Interviewer: The target is a bacterial PilZ domain-containing protein: MKLRIRGDSIRLRLTQGEVAALAEGGIVEESTGFGDARFSYAITFGGVSLAAKLAGARIEVSVPADVGRAWAVGDTVGIEGVQPAGEGRTLRILVEKDFACLTTRPHEDDADAFPNPNTTC

The starting binder is a nanobody: QVQLVETGGGLVQAGGSLRLSCAASGNISRLLMMGWYRQAPGKQRELVAAIYDDGEKTYADSVQGRFTISRDNAKNAVYLQMNSLTPEDTAVYFCNAFKGYFRSPGREQDYWGQGTQVTVSS

Predicted complex (target, then binder):
Amino acid sequence: MKLRIRGDSIRLRLTQGEVAALAEGGIVEESTGFGDARFSYAITFGGVSLAAKLAGARIEVSVPADVGRAWAVGDTVGIEGVQPAGEGRTLRILVEKDFACLTTRPHEDDADAFPNPNTTC
Amino acid sequence: QVQLVETGGGLVQAGGSLRLSCAASGNISRLLMMGWYRQAPGKQRELVAAIYDDGEKTYADSVQGRFTISRDNAKNAVYLQMNSLTPEDTAVYFCNAFKGYFRSPGREQDYWGQGTQVTVSS
């Protein structure tokens, strides 16, 4: 499972096996060791809304079970929600399927990005 | 798929009030958030106020206590009552709606009005 954080935006990208595990009622999680601490992030199908919370060094994302199961078996690329981020800001939460060779990212304005030096995807 | 129509902008003296209105139409199911952003010349667009589908509200610190957001779910409209206006509130105000959950190719989830000018004279 891939995580991207950019300001008040969180994106999770899941493989076929990870999406299947969620649809069966499982949890999908990853962790990164820093020697003296570990950071983790996880996703489940549960709760009443698409939400993300930070509990210590852990990001927990929840997707309503009916929404998550419909997404898992359907053909839609992803699901997206919003929540308050505090300080008059909003947090965007995107959960999507990890397809090979994605060249354009939804909701990204990269007019200032460097050209991609690799022409093969 | 979602059209947003803003009304209520204009010129007002400092200390005055305005009420902005925004009506949503089209495919309006699952509007998880409606709100107002503003952009002054040479500045980034910033959130002013938002109201979520559960009734929770968010305000920028600069407008807290002066502005009130409300939502009429029957009319699919959002309102911004702006009181105690100052020249720093001068901007183009944009209605925004966020449609969740499912992403589809060629389908937007963020929708924007064309903007309405608010000018506060000293």
């Amino acid at each position: 499972m891939k995580l991207r954080i950019r300001g008040d935006s969180i994106r999770l990208r899941l493989t076929q096996g990870e999406v299947a595990a969620l649809a069966e009622g499982g949890i999908v999680e990853e962790s990164t060791g820093f020697g003296d601490a570990r950071f983790s992030y996880a996703i489940t199908f549960g709760g009443v809304s698409l939400a993300a919370k930070l509990a210590g060094a852990r990001i927990e994302v929840s997707v309503p079970a009916d929404v998550g199961r419909a997404w898992a078996v359907g053909d839609t690329v992803g699901i997206e929600g919003v929540q308050p981020a505090g300080e008059g800001r909003t947090l965007r939460i995107l959960v999507e399927k990890d397809f090979a060779c994605l060249t354009t990212r939804p909701h990204e304005d990269d007019a200032d990005a460097f050209p991609n030096p690799n022409t093969t995807c | 798929q979602v059209q947003l129509v803003e009304t209520g902008g204009g010129l007002v003296q400092a200390g005055g009030s305005l009420r902005l209105s925004c009506a949503a139409s089209g495919n309006i199911s699952r509007l998880l958030m409606m709100g107002w952003y503003r952009q002054a010349p040479g500045k980034q667009r910033e959130l002013v106020a938002a109201i979520y589908d559960d009734g929770e509200k968010t305000y920028a610190d600069s407008v807290q206590g002066r502005f009130t957001i409300s939502r009429d779910n029957a009319k699919n409209a959002v309102y911004l009552q702006m009181n105690s206006l100052t020249p720093e509130d001068t901007a183009v105000y944009f209605c925004n709606a966020f449609k969740g959950y499912f992403r589809s190719p060629g389908r937007e989830q963020d929708y924007w009005g064309q903007g309405t000018q608010v000018t506060v004279s000293s």

Designer: No experiments stand behind these structures and outcomes; all are predictions.

Interviewer: Does changing the binder's aspartate 110 to serine improve predicted binding, or is it a liability?

Designer: It's a predicted liability. Asp110 forms a salt bridge with target Arg92, which neutral serine cannot replace. The variant has no reliable pose, suggesting that this charge pair helps anchor the binder. The starting design remains the running best.

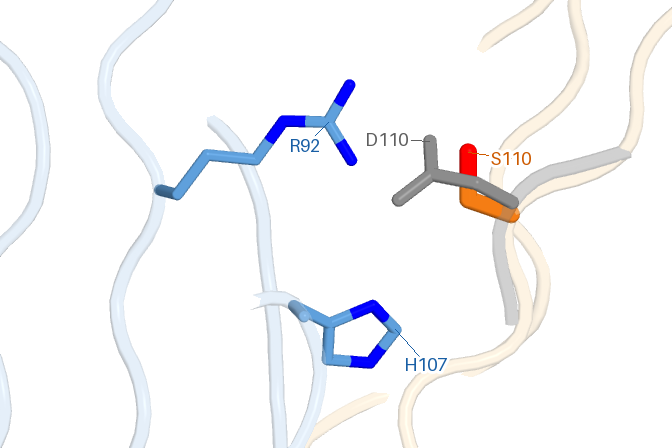
Aspartate 110 to serine, overlaid on the earlier pose, with the old side chain gray, the new one orange, and target Arg92 and His107 blue. Each close-up shows one of several predicted models, with close polar atoms joined by dashes; the discussion ignores those that don't recur across predictions.

Interviewer: Does modelled binding get worse or better with arginine 30 to proline and tyrosine 101 to arginine?

Designer: Much worse, the prediction says. Binder Arg30 has no stable contact, but Tyr101 rests against target Leu50, Val67 and Ile79 and pairs its backbone with Glu80. A charge probably suits that hydrophobic patch poorly, although the variant cannot be placed confidently and the proline may also hurt.

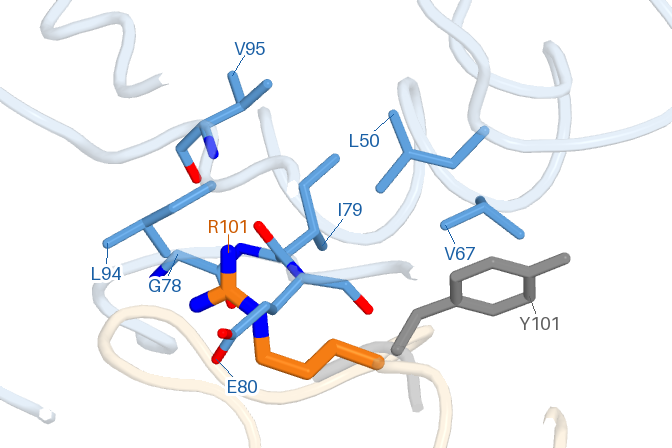
Tyrosine 101 to arginine, overlaid on the earlier pose near target Leu50, Val67 and Ile79.

Interviewer: Any expected binding benefit from phenylalanine 98 to methionine, tyrosine 101 to arginine, arginine 103 to leucine and glutamine 109 to proline?

Designer: None; they're a predicted liability. All the original residues touch target Glu80, and leucine cannot keep binder Arg103's salt bridge to it. That may contribute, but the new pose is uncertain and no mutation can be singled out.

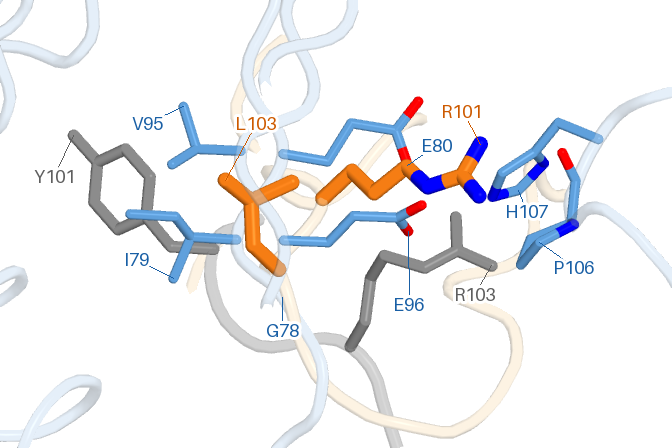
Arginine 103 to leucine and tyrosine 101 to arginine, overlaid on the earlier pose near target Gly78, Glu80 and His107.

Interviewer: Is the target predicted to be bound less tightly after tyrosine 101 to tryptophan?

Designer: Yes, less tightly, by prediction. The larger ring may not fit tyrosine's place against target Leu50, Val67 and Ile79 with the rest of this loop, CDR3, unchanged. There is no dependable pose to confirm that.

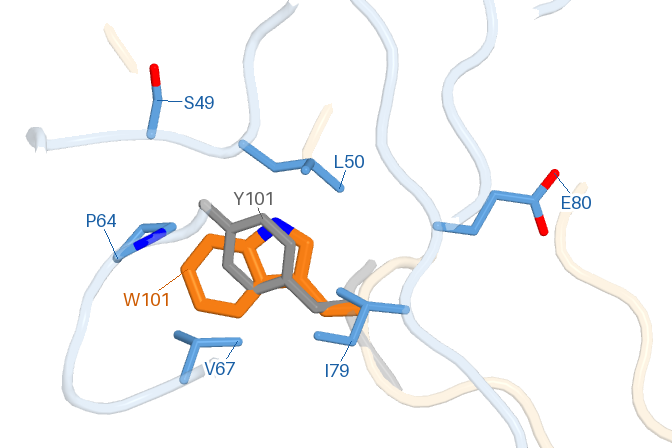
Tyrosine 101 to tryptophan, with target Leu50, Pro64, Val67 and Ile79.

Interviewer: With tyrosine 52 to phenylalanine, tyrosine 101 to tryptophan, arginine 103 to tryptophan and serine 104 to asparagine, is the variant expected to bind more tightly than the running best?

Designer: Yes, it's predicted to, and all four mutations carry forward. Binder Phe52 keeps tyrosine's contacts with target Val82, Gln83 and Pro84. Binder Trp101 lies against target Pro64 and Val67, retaining the backbone bond to Glu80.

At binder position 103, tryptophan gives up arginine's salt bridge to target Glu80 and hydrogen bond to His107. It keeps target Gly78 and Leu94, adds packing against Val77, Arg105 and Pro106, and extends the backbone pairing to Val77. Where serine only grazes target Thr76, binder Asn104 sits against it and hydrogen-bonds to the target's Val77 backbone. Binder Phe102 and Pro105 also gain contact with target Thr76 and Val77, respectively.

This closer fit along the target's strand plausibly outweighs the lost salt bridge. Since Trp101 alone is unfavorable, the gain seems to depend on its companions.

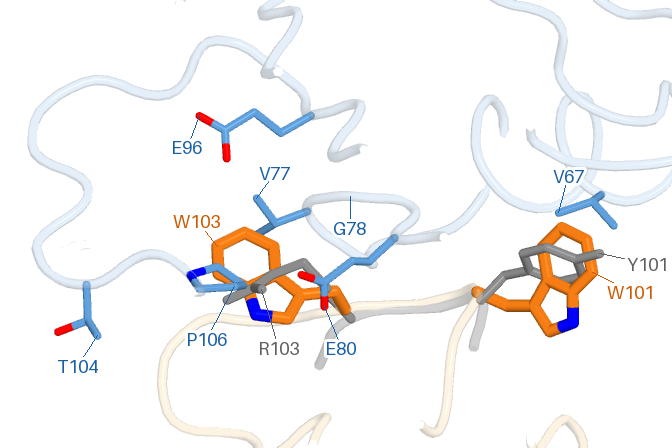
Arginine 103 and tyrosine 101, each changed to tryptophan, with target Val67, Val77, Glu80 and Pro106.

Interviewer: Is predicted binding lower or higher after leucine 32 to alanine, phenylalanine 52 to glycine, tyrosine 59 to asparagine and phenylalanine 98 to leucine?

Designer: Much lower, as computed, with no trustworthy pose. Binder Leu32 and Tyr59 only brush the target, but Phe52 and Phe98 both press on target Val82 and its neighbors. Removing those rings probably strips away important packing.

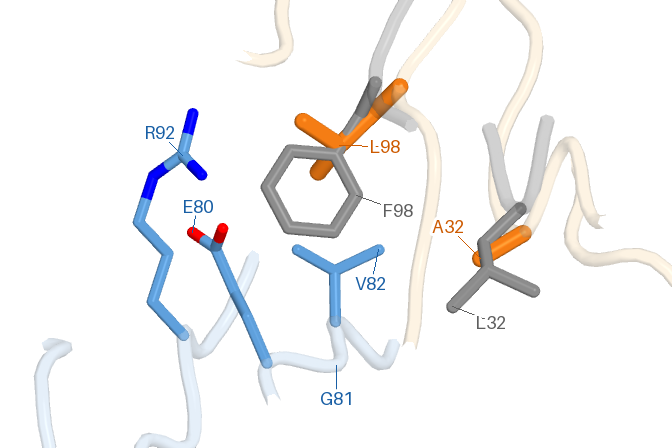
Phenylalanine 98 to leucine and leucine 32 to alanine, with target Glu80, Val82 and Arg92.

Interviewer: Do methionine 33 to glutamine, glycine 100 to asparagine, asparagine 104 to phenylalanine and aspartate 110 to glycine improve modelled binding, or are they a liability?

Designer: They're a large predicted liability. The pose is unresolved, but the set puts a polar group where methionine meets target Val82, removes the amide beside Val77 and deletes the charge that pairs with Arg92. Any of these could matter.

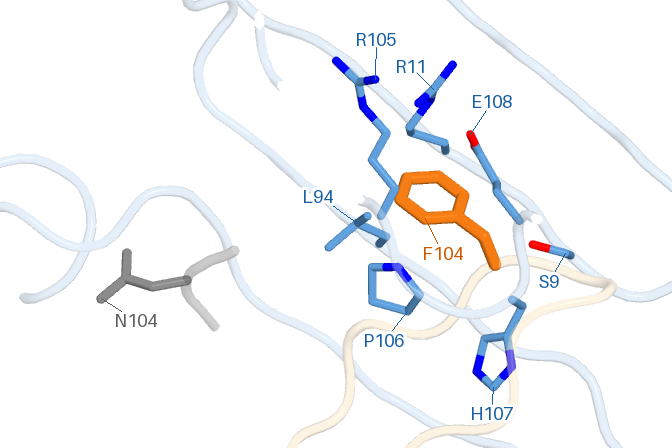
Asparagine 104 to phenylalanine, overlaid on the earlier pose near target Arg105, Pro106 and His107.

Interviewer: Any benefit from arginine 30 to serine and glutamine 109 to asparagine?

Designer: Yes, a predicted benefit, and both join the running best. Glutamine merely leans on target Glu80, whereas the shorter asparagine hydrogen-bonds to it. Binder Thr58 also gains contact with target Gly88. A better-placed amide is a plausible explanation, though binder position 30, with no stable contact before or after, could act indirectly.

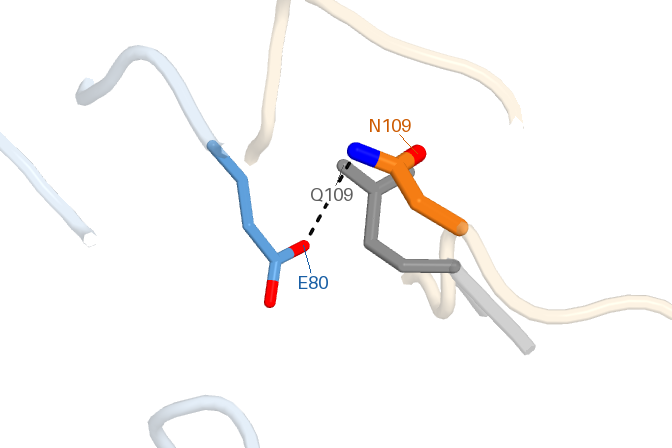
Glutamine 109 to asparagine, with target Glu80.

Interviewer: Is the target expected to be bound less tightly after leucine 32 to valine, tyrosine 59 to methionine, phenylalanine 98 to leucine and asparagine 104 to aspartate?

Designer: Yes, far less tightly in the prediction, which yields no clear pose. Leucine lacks phenylalanine's broad face against target Glu80 through Val82, and aspartate's side chain cannot donate a hydrogen bond to the target's Val77 backbone. Binder Tyr59 bonds to target Gly88 through its backbone, making that mutation harder to interpret.

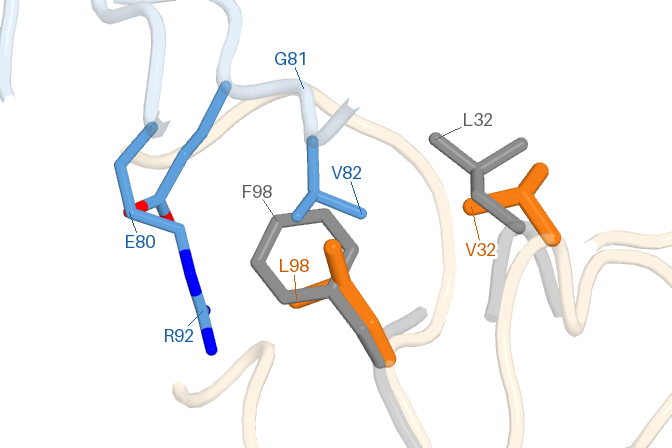
Phenylalanine 98 to leucine and leucine 32 to valine, overlaid on the earlier pose near target Glu80, Val82 and Arg92.

Interviewer: Is the leucine 31 to phenylalanine variant predicted to bind more tightly than the running best?

Designer: Yes, modelled binding is tighter, so Phe31 is kept. The contacts don't explain why. Neither side chain touches the target consistently, binder Thr58 and Tyr59 lose their hydrogen bonds to target Gly88, and binder Asp110 comes near the like-charged target Glu80.

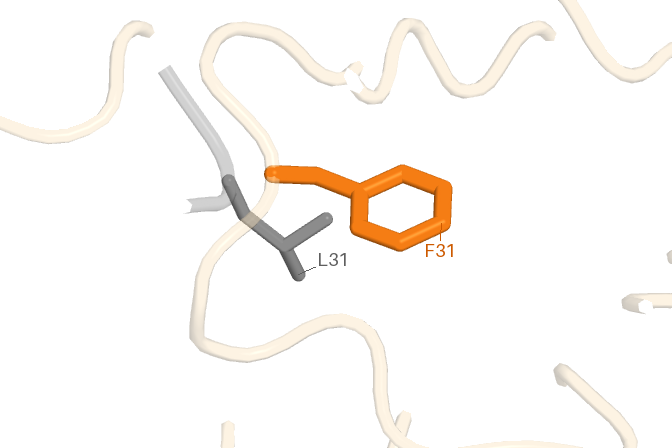
Leucine 31 to phenylalanine, with no target residue close enough to draw.

Interviewer: Is computed binding lower or higher after phenylalanine 52 to tyrosine, threonine 58 to arginine, phenylalanine 98 to histidine and glycine 100 to isoleucine?

Designer: Predicted binding is much lower. Histidine offers a smaller, more polar ring to target Val82, while isoleucine adds bulk where glycine skims target Glu80 and may strain the loop. Without a reliable pose, both remain conjectures.

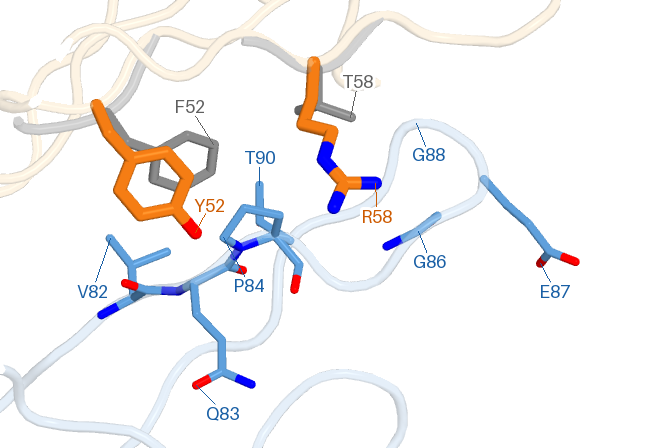
Phenylalanine 52 to tyrosine and threonine 58 to arginine, overlaid on the earlier pose near target Val82, Pro84 and Gly88.

Interviewer: Do leucine 32 to isoleucine and phenylalanine 102 to tyrosine improve predicted binding, or are they a liability?

Designer: A liability, as modelled. Binder Phe102 nestles among target Val67, Trp71, Thr76 and Ile79. Tyrosine adds a hydrogen bond to that valine's backbone but loses Ile79. Despite some gains elsewhere, binder Phe98 also loses target Arg92, and binder Trp103 its backbone bond to target Val77. The hydroxyl may shift the loop, though the lightly touching binder Ile32 could share responsibility.

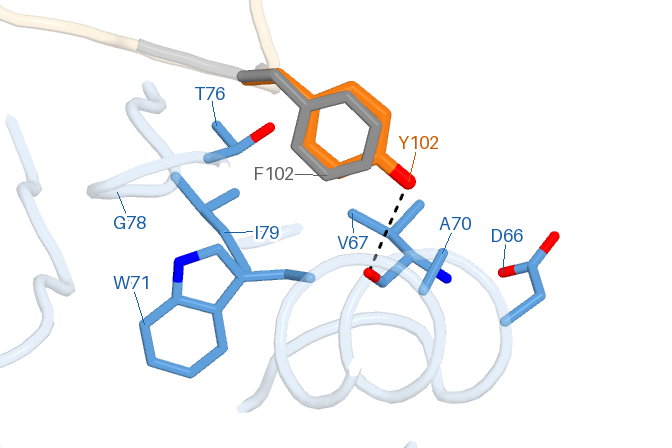
Phenylalanine 102 to tyrosine, with target Val67, Trp71, Thr76 and Ile79.

Interviewer: Does modelled binding get worse or better with phenylalanine 52 to asparagine, asparagine 96 to threonine, proline 105 to valine and asparagine 109 to arginine?

Designer: It's expected to be far worse, and no convincing pose emerges. The set removes the ring against target Val82 and Pro84, the proline against Val77 and the amide bonded to Glu80. Arginine could in principle pair with that glutamate, but it doesn't rescue this combination.

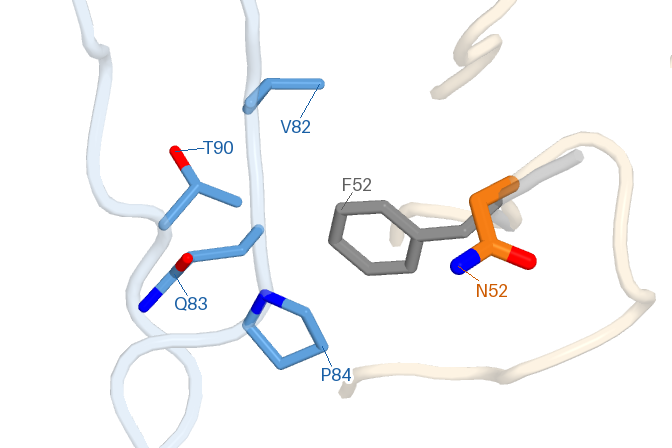
Phenylalanine 52 to asparagine, overlaid on the earlier pose near target Val82, Pro84 and Thr90.

Interviewer: Any benefit from leucine 32 to lysine and phenylalanine 102 to serine?

Designer: None; predicted binding weakens. Serine only grazes target Thr76 and Gly78, leaving Val67, Trp71 and Ile79 without the ring, and lysine loses leucine's faint contacts. Hydrogen bonds to target Gly88 return, but apparently cannot make up for the lost hydrophobic packing.

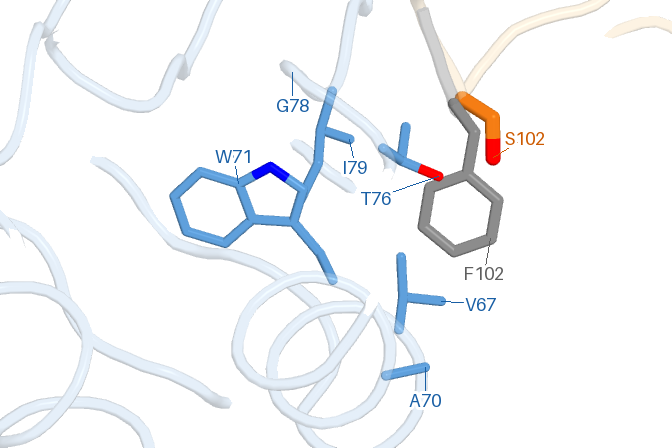
Phenylalanine 102 to serine, with target Val67, Trp71, Thr76 and Ile79.

Interviewer: Is the target predicted to be bound less tightly after leucine 32 to histidine?

Designer: Yes, less tightly, by prediction. Both side chains just brush target Glu80, Gly81 and Val82, so the contacts offer no explanation. Leucine may help support the binder's own loops, which is further reason not to blame position 102 alone for the losses in earlier trials.

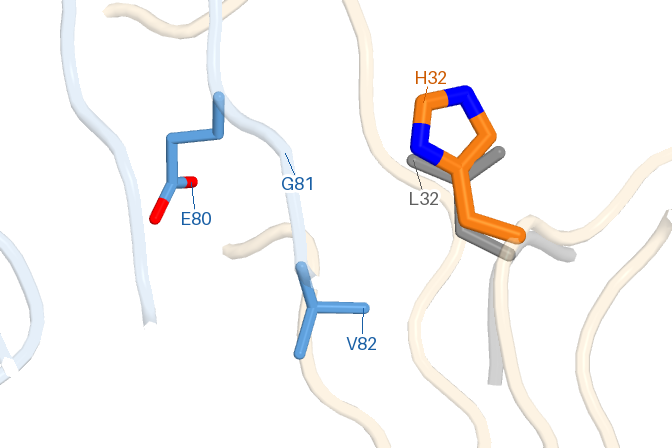
Leucine 32 to histidine, with target Glu80, Gly81 and Val82.

Interviewer: With glutamate 56 to methionine and proline 105 to leucine, is the variant expected to bind more tightly than the running best?

Designer: No; computed binding is far weaker. Methionine keeps glutamate's contact with target Pro84, but leucine hardly reaches target Val77, where proline sits snugly, and binder Trp103 loses target Leu94. Proline's rigidity may hold the loop in shape, though its effect isn't isolated.

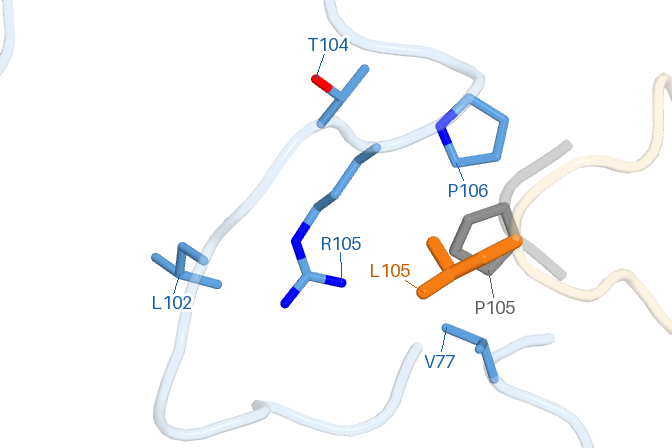
Proline 105 to leucine, with target Val77, Thr104 and Pro106.

Interviewer: Is modelled binding lower or higher after glutamate 56 to valine and phenylalanine 98 to aspartate?

Designer: Much lower in the prediction, with the pose left uncertain. Aspartate replaces a ring lying on target Glu80, Gly81, Val82 and Arg92, probably sacrificing packing and inviting repulsion from that glutamate. Valine may also disturb the contact with target Pro84.

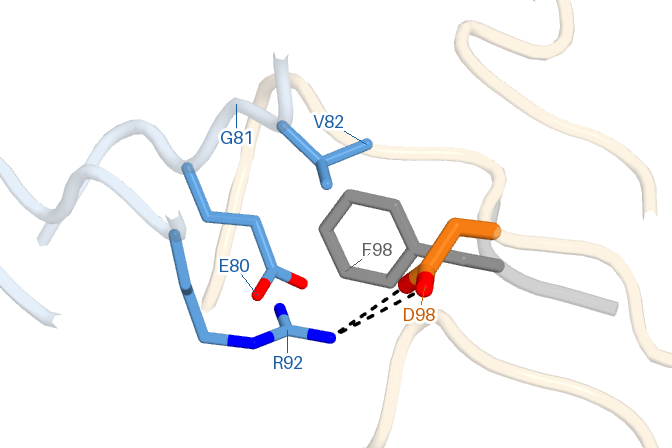
Phenylalanine 98 to aspartate, with target Glu80, Gly81, Val82 and Arg92.

Interviewer: Which design comes out best overall?

Designer: The one carrying Ser30, Phe31, Phe52, Trp101, Trp103, Asn104 and Asn109. It is predicted to bind far better than the start, with a confidently modelled interface: QVQLVETGGGLVQAGGSLRLSCAASGNISSFLMMGWYRQAPGKQRELVAAIFDDGEKTYADSVQGRFTISRDNAKNAVYLQMNSLTPEDTAVYFCNAFKGWFWNPGRENDYWGQGTQVTVSS

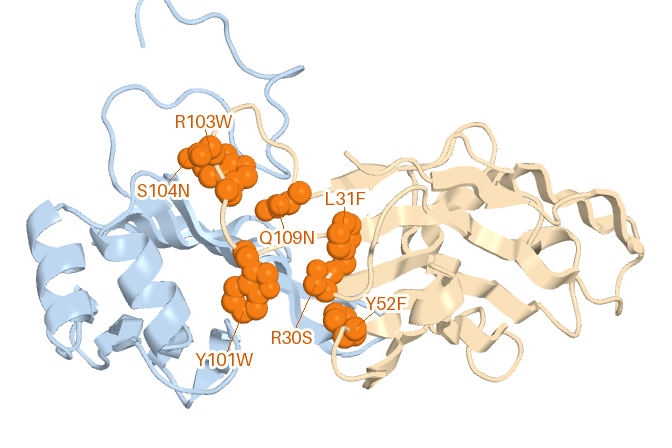
The final complex, with the target pale blue, the binder pale orange and side chains that differ from the start as orange spheres.

Interviewer: What does this target want from a binder?

Designer: The predictions favor hydrophobic, largely aromatic packing along the target's strand from Val77 to Pro84 and its neighboring helix. Binder Met33, Phe52 and Phe98 gather around target Val82, while binder Trp101 and Phe102 meet target Val67. Binder Trp103 and Pro105 cover target Val77, and the tryptophans pair their backbones with the strand.

They also favor well-placed polar partners: binder Asn104 for the target's Val77 backbone, binder Asn109 for target Glu80, and an acidic binder Asp110 for target Arg92. Binder Phe31 and Leu32 are preferred despite little or no contact.

They disfavor losing the charge at binder position 110, or putting Trp101 alone into the starting loop. Shrinking the rings at 52, 98 or 102, making them more polar, placing arginine at 101 and replacing Pro105 all look worth avoiding too, although that evidence comes from combined mutations.